The starting design was a 68-residue minibinder directed against a bacterial head decoration protein.

Target sequence: MPDRFSSNIPSLTSPATHGFVVTPSDTLDLSEATRAIYVGSGGALALRLLSGQTITFAGLAAGSILPVRADRILATGTTAGSLVGLV

Starting binder sequence: SLEEFKESMRDLLLDFVAAGLSKSEIRRLFSGMLKNFVNFFKQQGEKNIPKIIKEFEEVLEEVLKEVQ

Folding the sequences together gives this model.
């Protein structure tokens, strides 16, 4: 039986934060620059900040949020998974 | 840089306020995010971790004051 009665889709209007699934890529930019990144499974996260700097956060905990403005999440250097970009 | 991360933290905390999260939930989310930055700065060789923590805590308190 489908569970359509309690679907809670985040609103694309105020006040809800917009989110999109991140697929790490060394060659493609994110569809939108982030204001934060949700990390579903822990590990390292290699990213490029809007300032142009590439950095790596090591040892991120599962379920954590990282408030950074990034335009690319690199596949090389990223072992964290289930990533969601928040805008 | 520290100032960029502080600005990103402030912006996100304000979004949590706008989304209607309680102060206790905002504080909990802040603690998790702070841990990530503290670990990053430790790995960068930062000597004055307590000062960095204090700077982020000031951002939190400024945001929570605006909820009142």
């Amino acid at each position: 039986m489908p569970d359509r009665f309690s679907s809670n889709i985040p609103s694309l209007t105020s006040p809800a934060t917009h989110g999109f699934v991140v697929t790490p890529s060394d060659t493609l930019d994110l569809s939108e620059a982030t204001r934060a990144i949700y990390v579903g499974s822990g590990g390292a996260l290699a990213l490029r900040l809007l300032s142009g700097q590439t950095i790596t956060f090591a040892g991120l905990a599962a379920g954590s949020i990282l408030p950074v403005r990034a335009d690319r999440i690199l596949a090389t250097g990223t072992t964290a998974g289930s990533l969601v970009g928040l805008v | 840089s520290l100032e960029e991360f502080k600005e990103s933290m402030r912006d996100l905390l304000l979004d949590f306020v706008a989304a209607g999260l309680s102060k206790s939930e905002i504080r909990r989310l802040f603690s998790g995010m702070l841990k990530n930055f503290v670990n990053f700065f430790k790995q960068q060789g930062e000597k004055n971790i307590p000062k960095i923590i204090k700077e982020f805590e000031e951002v939190l308190e400024e945001v929570l004051k605006e909820v009142q």

All structures and outcomes described here were computational predictions, not laboratory measurements.

The binder met the target with two helices. From helix 1, Phe5, Ser8, Met9 and Leu12 lay against a nonpolar surface formed by target Ala36, Ile55, Phe57, Pro67 and Val68. Binder Asp11 formed salt bridges with target Arg35 and Arg69, and binder Asp15 also paired with Arg35. From helix 2, Met33 rested on target Ile65 and Pro67, Phe37 on target Phe57, Pro67 and Val68, and Phe40 on target Ile55 and Phe57. Binder Asn36 touched target Leu60 and hydrogen-bonded to target Ser64 and the backbone of Ile65.

## Mutant 1: Phe40→Tyr

Binder Phe40, which lay against target Ile55 and Phe57, was replaced by tyrosine. Predicted target engagement was comparable to that of the starting design, which remained the reference (the best design so far). Tyrosine kept the same partners, suggesting that the ring made the useful contact and the hydroxyl was merely tolerated.

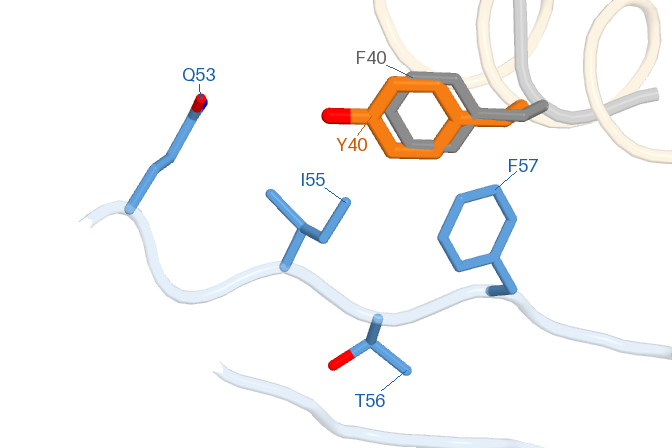
Phe40→Tyr near target Ile55 and Phe57, with the old side chain in gray, the new one in orange and target residues in blue. The close-ups each come from a single predicted structure, whose polar contacts are dashed; the description keeps to bonds found in a majority of the models.

## Mutant 2: Glu4→Ile

Binder Glu4, in helix 1, only grazed target Leu49 and Ser51. For Glu4→Ile, the model expected binding to rise, and the mutant became the reference. Isoleucine formed no lasting contact with the target, so the contacts did not explain the gain.

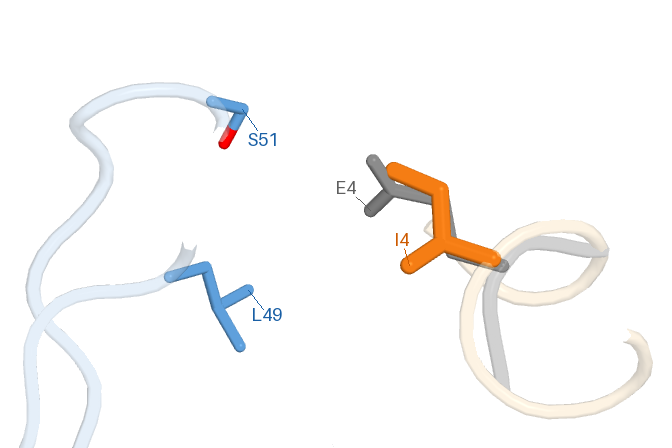
Glu4→Ile beside target Leu49 and Ser51.

## Mutant 3: Phe5→Asp + Asp15→Glu

Binder Phe5 sat among target Leu49, Ile55, Phe57 and Val68, while binder Asp15 paired with target Arg35. When the binder took on Phe5→Asp + Asp15→Glu, the predicted result was a large loss of binding, and neither mutation was kept. The binder could no longer be placed reliably. A carboxylate in a hydrophobic site was a plausible cause, although the two mutations were not separated.

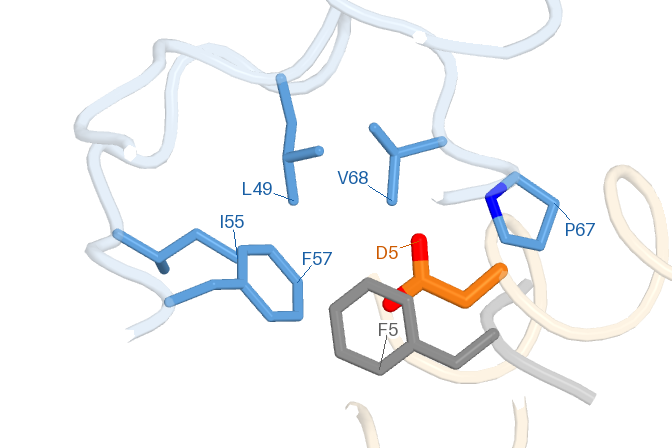
Phe5→Asp with target Leu49, Ile55, Phe57, Pro67 and Val68.

## Mutant 4: Ser1→Leu + Ser31→Ala

Neither Ser1, at the binder's N terminus, nor Ser31, in helix 2, touched the target consistently. The model suggested that Ser1→Leu + Ser31→Ala left affinity higher than before, and both joined Ile4 in the reference. Leu1 now leaned on target Gln53, whereas Ala31 had no stable partner on the target. The added packing, alanine's greater helix propensity, or both may have contributed.

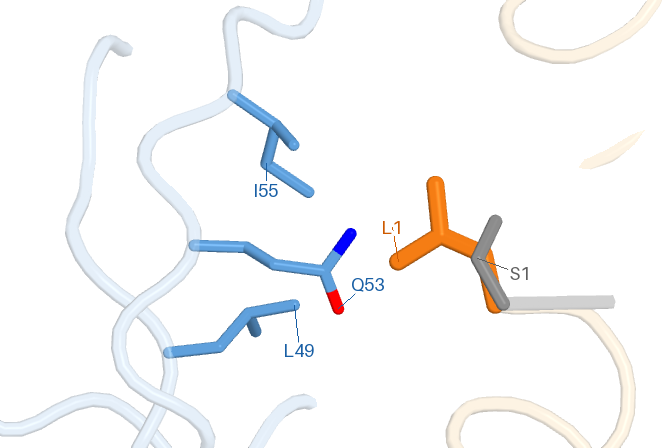
Ser1→Leu with target Leu49, Gln53 and Ile55.

## Mutant 5: Phe40→Ala

Binder Phe40, which in this reference covered target Ile55, Thr56 and Phe57, was cut back to alanine. Predicted target engagement was greatly reduced, and the reference stood. Ala40 reached only target Phe57, and binder Asp15 lost contact with target Pro15. A methyl group was probably too small to cover the strand as a ring had.

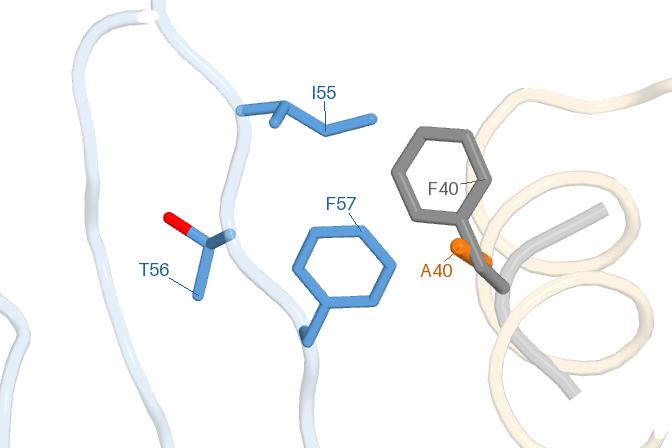
Phe40→Ala with target Ile55, Thr56 and Phe57.

## Mutant 6: Leu1→Tyr

Binder Leu1 rested against target Gln53. For Leu1→Tyr, the model expected binding to fall, so leucine was retained. Tyrosine reached target Leu49 and Ile55 as well as Gln53, but binder Phe40 lost contact with target Thr56. The bulkier residue may have gained its contacts at the expense of packing elsewhere.

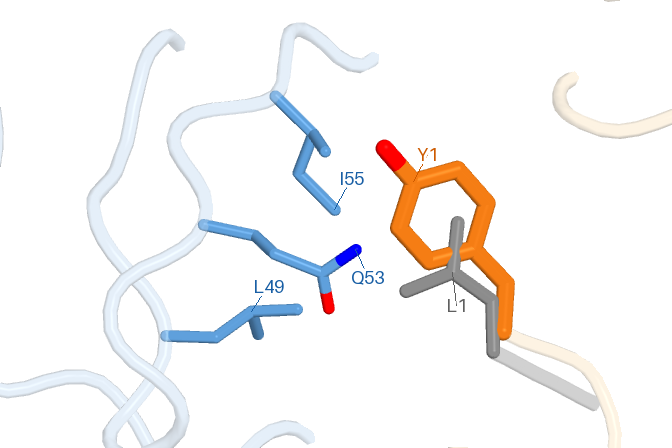
Leu1→Tyr beside target Leu49, Gln53 and Ile55.

## Mutant 7: Phe37→Val

Binder Phe37 was seated against target Phe57, Pro67 and Val68. With valine in its place, the computed result was a severe loss of binding, and the mutation was dropped. No dependable binding mode emerged. The short, β-branched side chain probably could not span these residues, and it is also less suited to a helix.

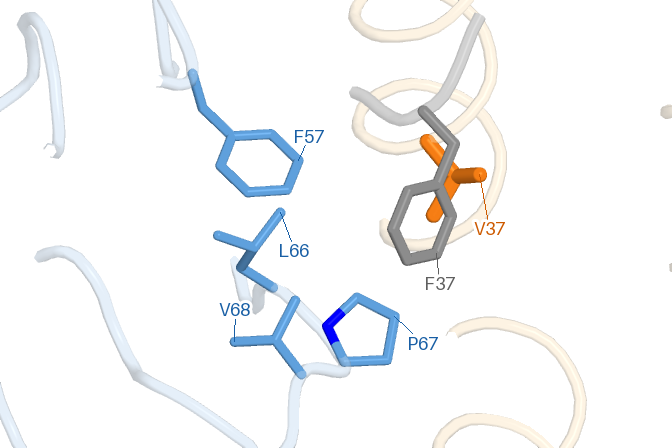
Phe37→Val with target Phe57, Leu66, Pro67 and Val68.

## Mutant 8: Asp11→Gln

In the reference, binder Asp11 formed a salt bridge with target Arg35. The model suggested that Asp11→Gln left affinity lower than before, and aspartate was kept. Glutamine lost the bridge and only brushed target Arg69, which implied that negative charge was useful beside these arginines.

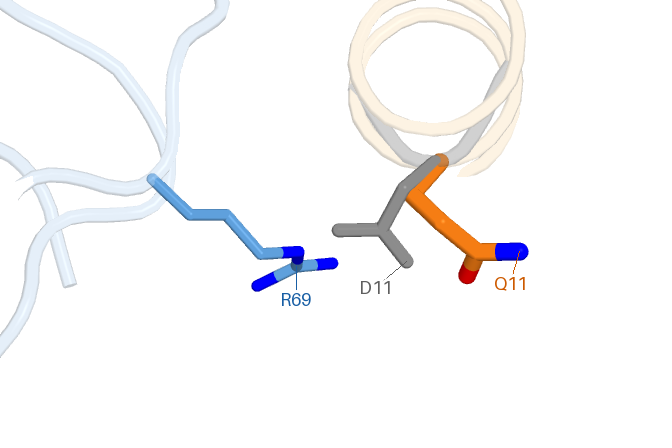
Asp11→Gln near target Arg69, with the previous binder superimposed on the new pose.

## Mutant 9: Phe37→Tyr

A hydroxyl was added to binder Phe37, the ring contacting target Phe57, Pro67 and Val68. Modelled target engagement was reduced relative to the reference, which was unchanged. Tyr37 still met target Phe57 and Pro67 and hydrogen-bonded to the Pro67 backbone, but no longer touched Val68. The new bond apparently did not repay the lost packing and the cost of placing a polar group in a nonpolar site.

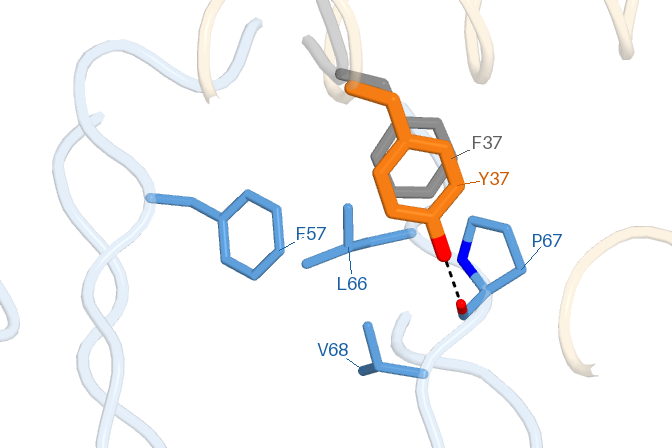
Phe37→Tyr among target Phe57, Leu66, Pro67 and Val68.

## Mutant 10: Phe40→Ile

Binder Phe40 lay across target Ile55, Thr56 and Phe57. For Phe40→Ile, the model expected binding to fall sharply, and the mutant was set aside. Isoleucine contacted target Ile55 and Phe57, and binder Asn36 also reached Phe57, but binder Phe5 lost target Ile55 and Val68. Taken with the tyrosine and alanine mutants, this suggested that position 40 needed a flat aromatic ring and that hydrophobicity alone was insufficient.

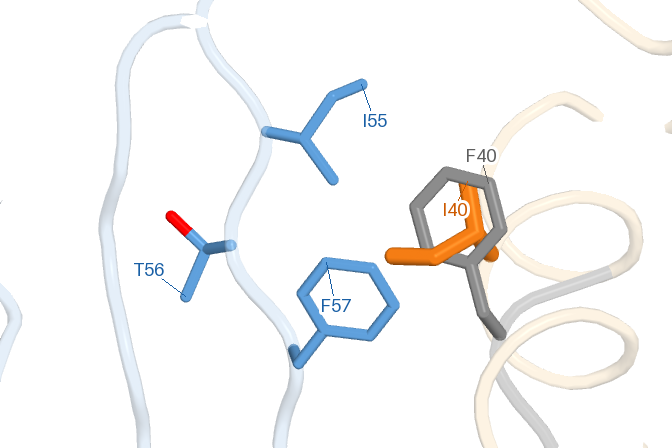
Phe40→Ile beside target Ile55, Thr56 and Phe57.

## Mutant 11: Phe37→Trp

Binder Phe37, in contact with target Phe57, Pro67 and Val68, was enlarged to tryptophan. The predicted result was a large loss of binding, and phenylalanine stayed. The model could not settle on a reliable arrangement of the complex. The indole was probably too bulky for a site that had also disfavored the smaller valine and the more polar tyrosine.

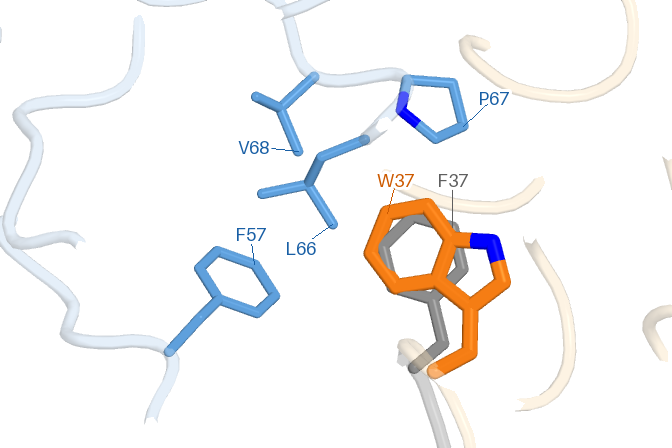
Phe37→Trp with target Phe57, Leu66, Pro67 and Val68.

## Mutant 12: Leu12→Glu

Binder Leu12 nestled against target Ala36 and Pro67. The model suggested that Leu12→Glu left affinity far lower than before, and it was not adopted. Glutamate retained only target Pro67, and the binder shifted, its Met9, Asp15 and Phe40 parting from target Pro67, Pro15 and Thr56, respectively. Although acidic residues suited the neighboring arginines, a charge on this nonpolar patch was probably costly to desolvate.

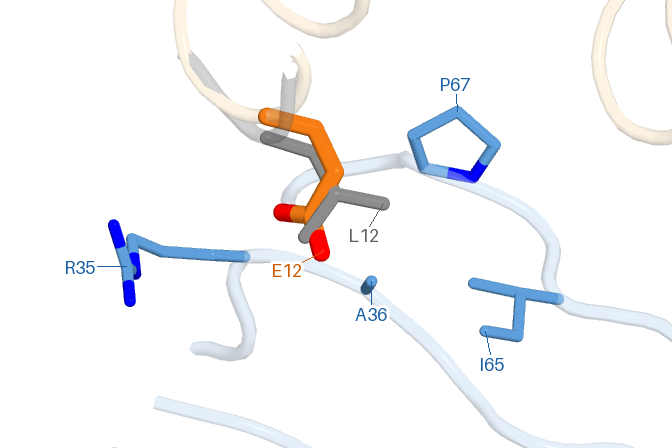
Leu12→Glu with target Arg35, Ala36, Ile65 and Pro67.

## Mutant 13: Phe5→Tyr

Binder Phe5, lodged against target Ile55, Phe57 and Val68, was changed to tyrosine. Predicted target engagement dropped far below that of the reference, which was retained. No trustworthy pose was obtained. This site may have lacked room or a polar partner for the hydroxyl that binder position 40 had tolerated.

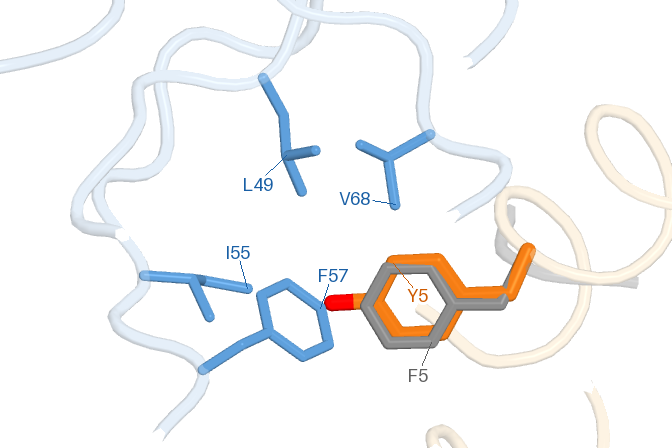
Phe5→Tyr among target Leu49, Ile55, Phe57 and Val68.

## Mutant 14: Met9→Asp + Leu12→Tyr

Binder Met9 touched target Pro67, and binder Leu12 touched target Ala36 and Pro67. For Met9→Asp + Leu12→Tyr, the model expected binding to fall steeply, and both were discarded. Asp9 scarcely reached the proline, Tyr12 added target Arg35 to leucine's former partners, and binder Phe40 lost target Ile55. Charge at position 9 or bulk at position 12 could have been responsible, as neither mutation was tested alone.

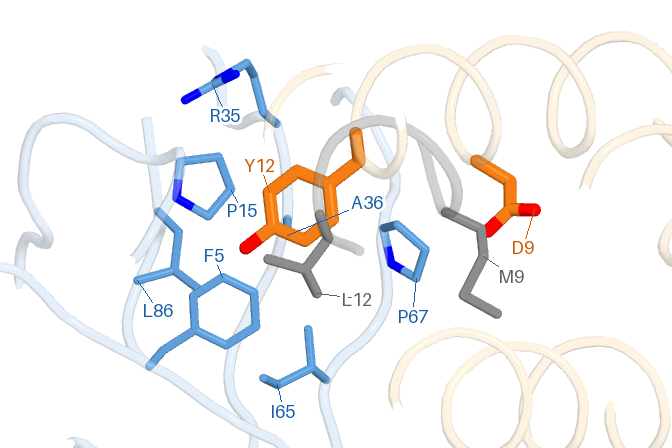
Met9→Asp + Leu12→Tyr with target residues including Arg35, Ala36, Ile65 and Pro67.

## Mutant 15: Phe30→His

Binder Phe30, in helix 2, had no persistent contact with the target. When the binder took on Phe30→His, the predicted result was an improvement in binding, and this mutant became the reference. Histidine did not engage the target steadily either, but binder Phe37 gained target Leu66 while binder Met9 lost target Pro67. Any benefit was presumably indirect, perhaps through a small adjustment in how the helices sat.

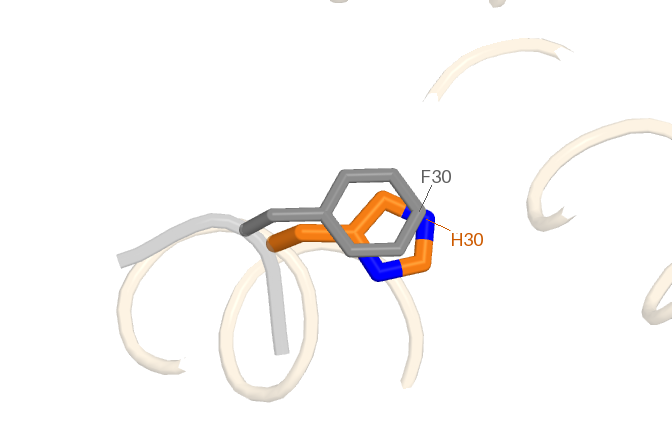
Phe30→His on the binder, with no target residue near enough to be drawn.

## Mutant 16: Ile4→Glu

Binder Ile4, which made no sustained target contact, was returned to the original glutamate. The model suggested that Ile4→Glu left affinity higher than before, and the reversion was kept. Glu4 now hydrogen-bonded to target Ser51, which it had earlier only grazed. Since the opposite exchange had also been favored, the preference probably depended on context, with the intervening mutations perhaps positioning glutamate to form this bond.

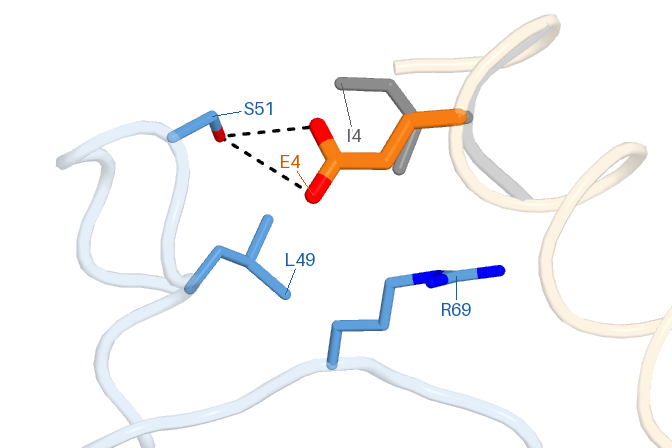
Ile4→Glu with target Leu49, Ser51 and Arg69.

## Final design and target preferences

Mutant 16 was the best design overall. It differed from the start by Ser1→Leu + Phe30→His + Ser31→Ala and was predicted to bind far better, with a confidently modelled interface.

Final binder sequence: LLEEFKESMRDLLLDFVAAGLSKSEIRRLHAGMLKNFVNFFKQQGEKNIPKIIKEFEEVLEEVLKEVQ

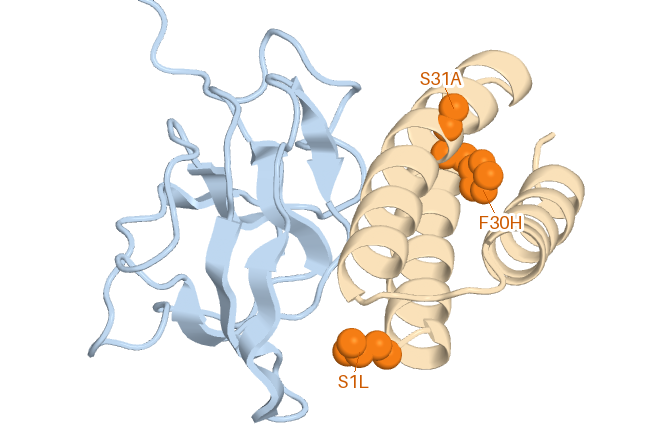
The whole final complex, with the target in pale blue, the binder in pale orange and side chains that differ from the start as orange spheres.

The predictions favored a binder that covered the target's nonpolar surface around Ile55, Phe57, Pro67 and Val68 with closely fitting side chains. Binder positions 5, 12, 37 and 40 appeared to carry this interface. Phenylalanine was preferred at 5 and 37, where even an added hydroxyl was penalized. Position 40 accepted phenylalanine or tyrosine, and leucine suited position 12, over target Ala36 and Pro67.

Around this core, the predictions favored aspartate at binder position 11, facing target Arg35 and Arg69. The salt bridge from binder Asp15 and the hydrogen bond from binder Asn36 to target Ser64 persisted, though neither was tested in isolation. The predicted gains arose at or beyond the edge of the interface, with binder Leu1 and Ala31 as a pair, His30, and Glu4 once it could bond to target Ser51.

The predictions argued against placing charge on the nonpolar surface, shrinking or enlarging the side chain at position 37, and replacing the ring at position 40 with an aliphatic group. An additional contact or hydrogen bond was not in itself a sign of better predicted binding, particularly when existing packing was lost.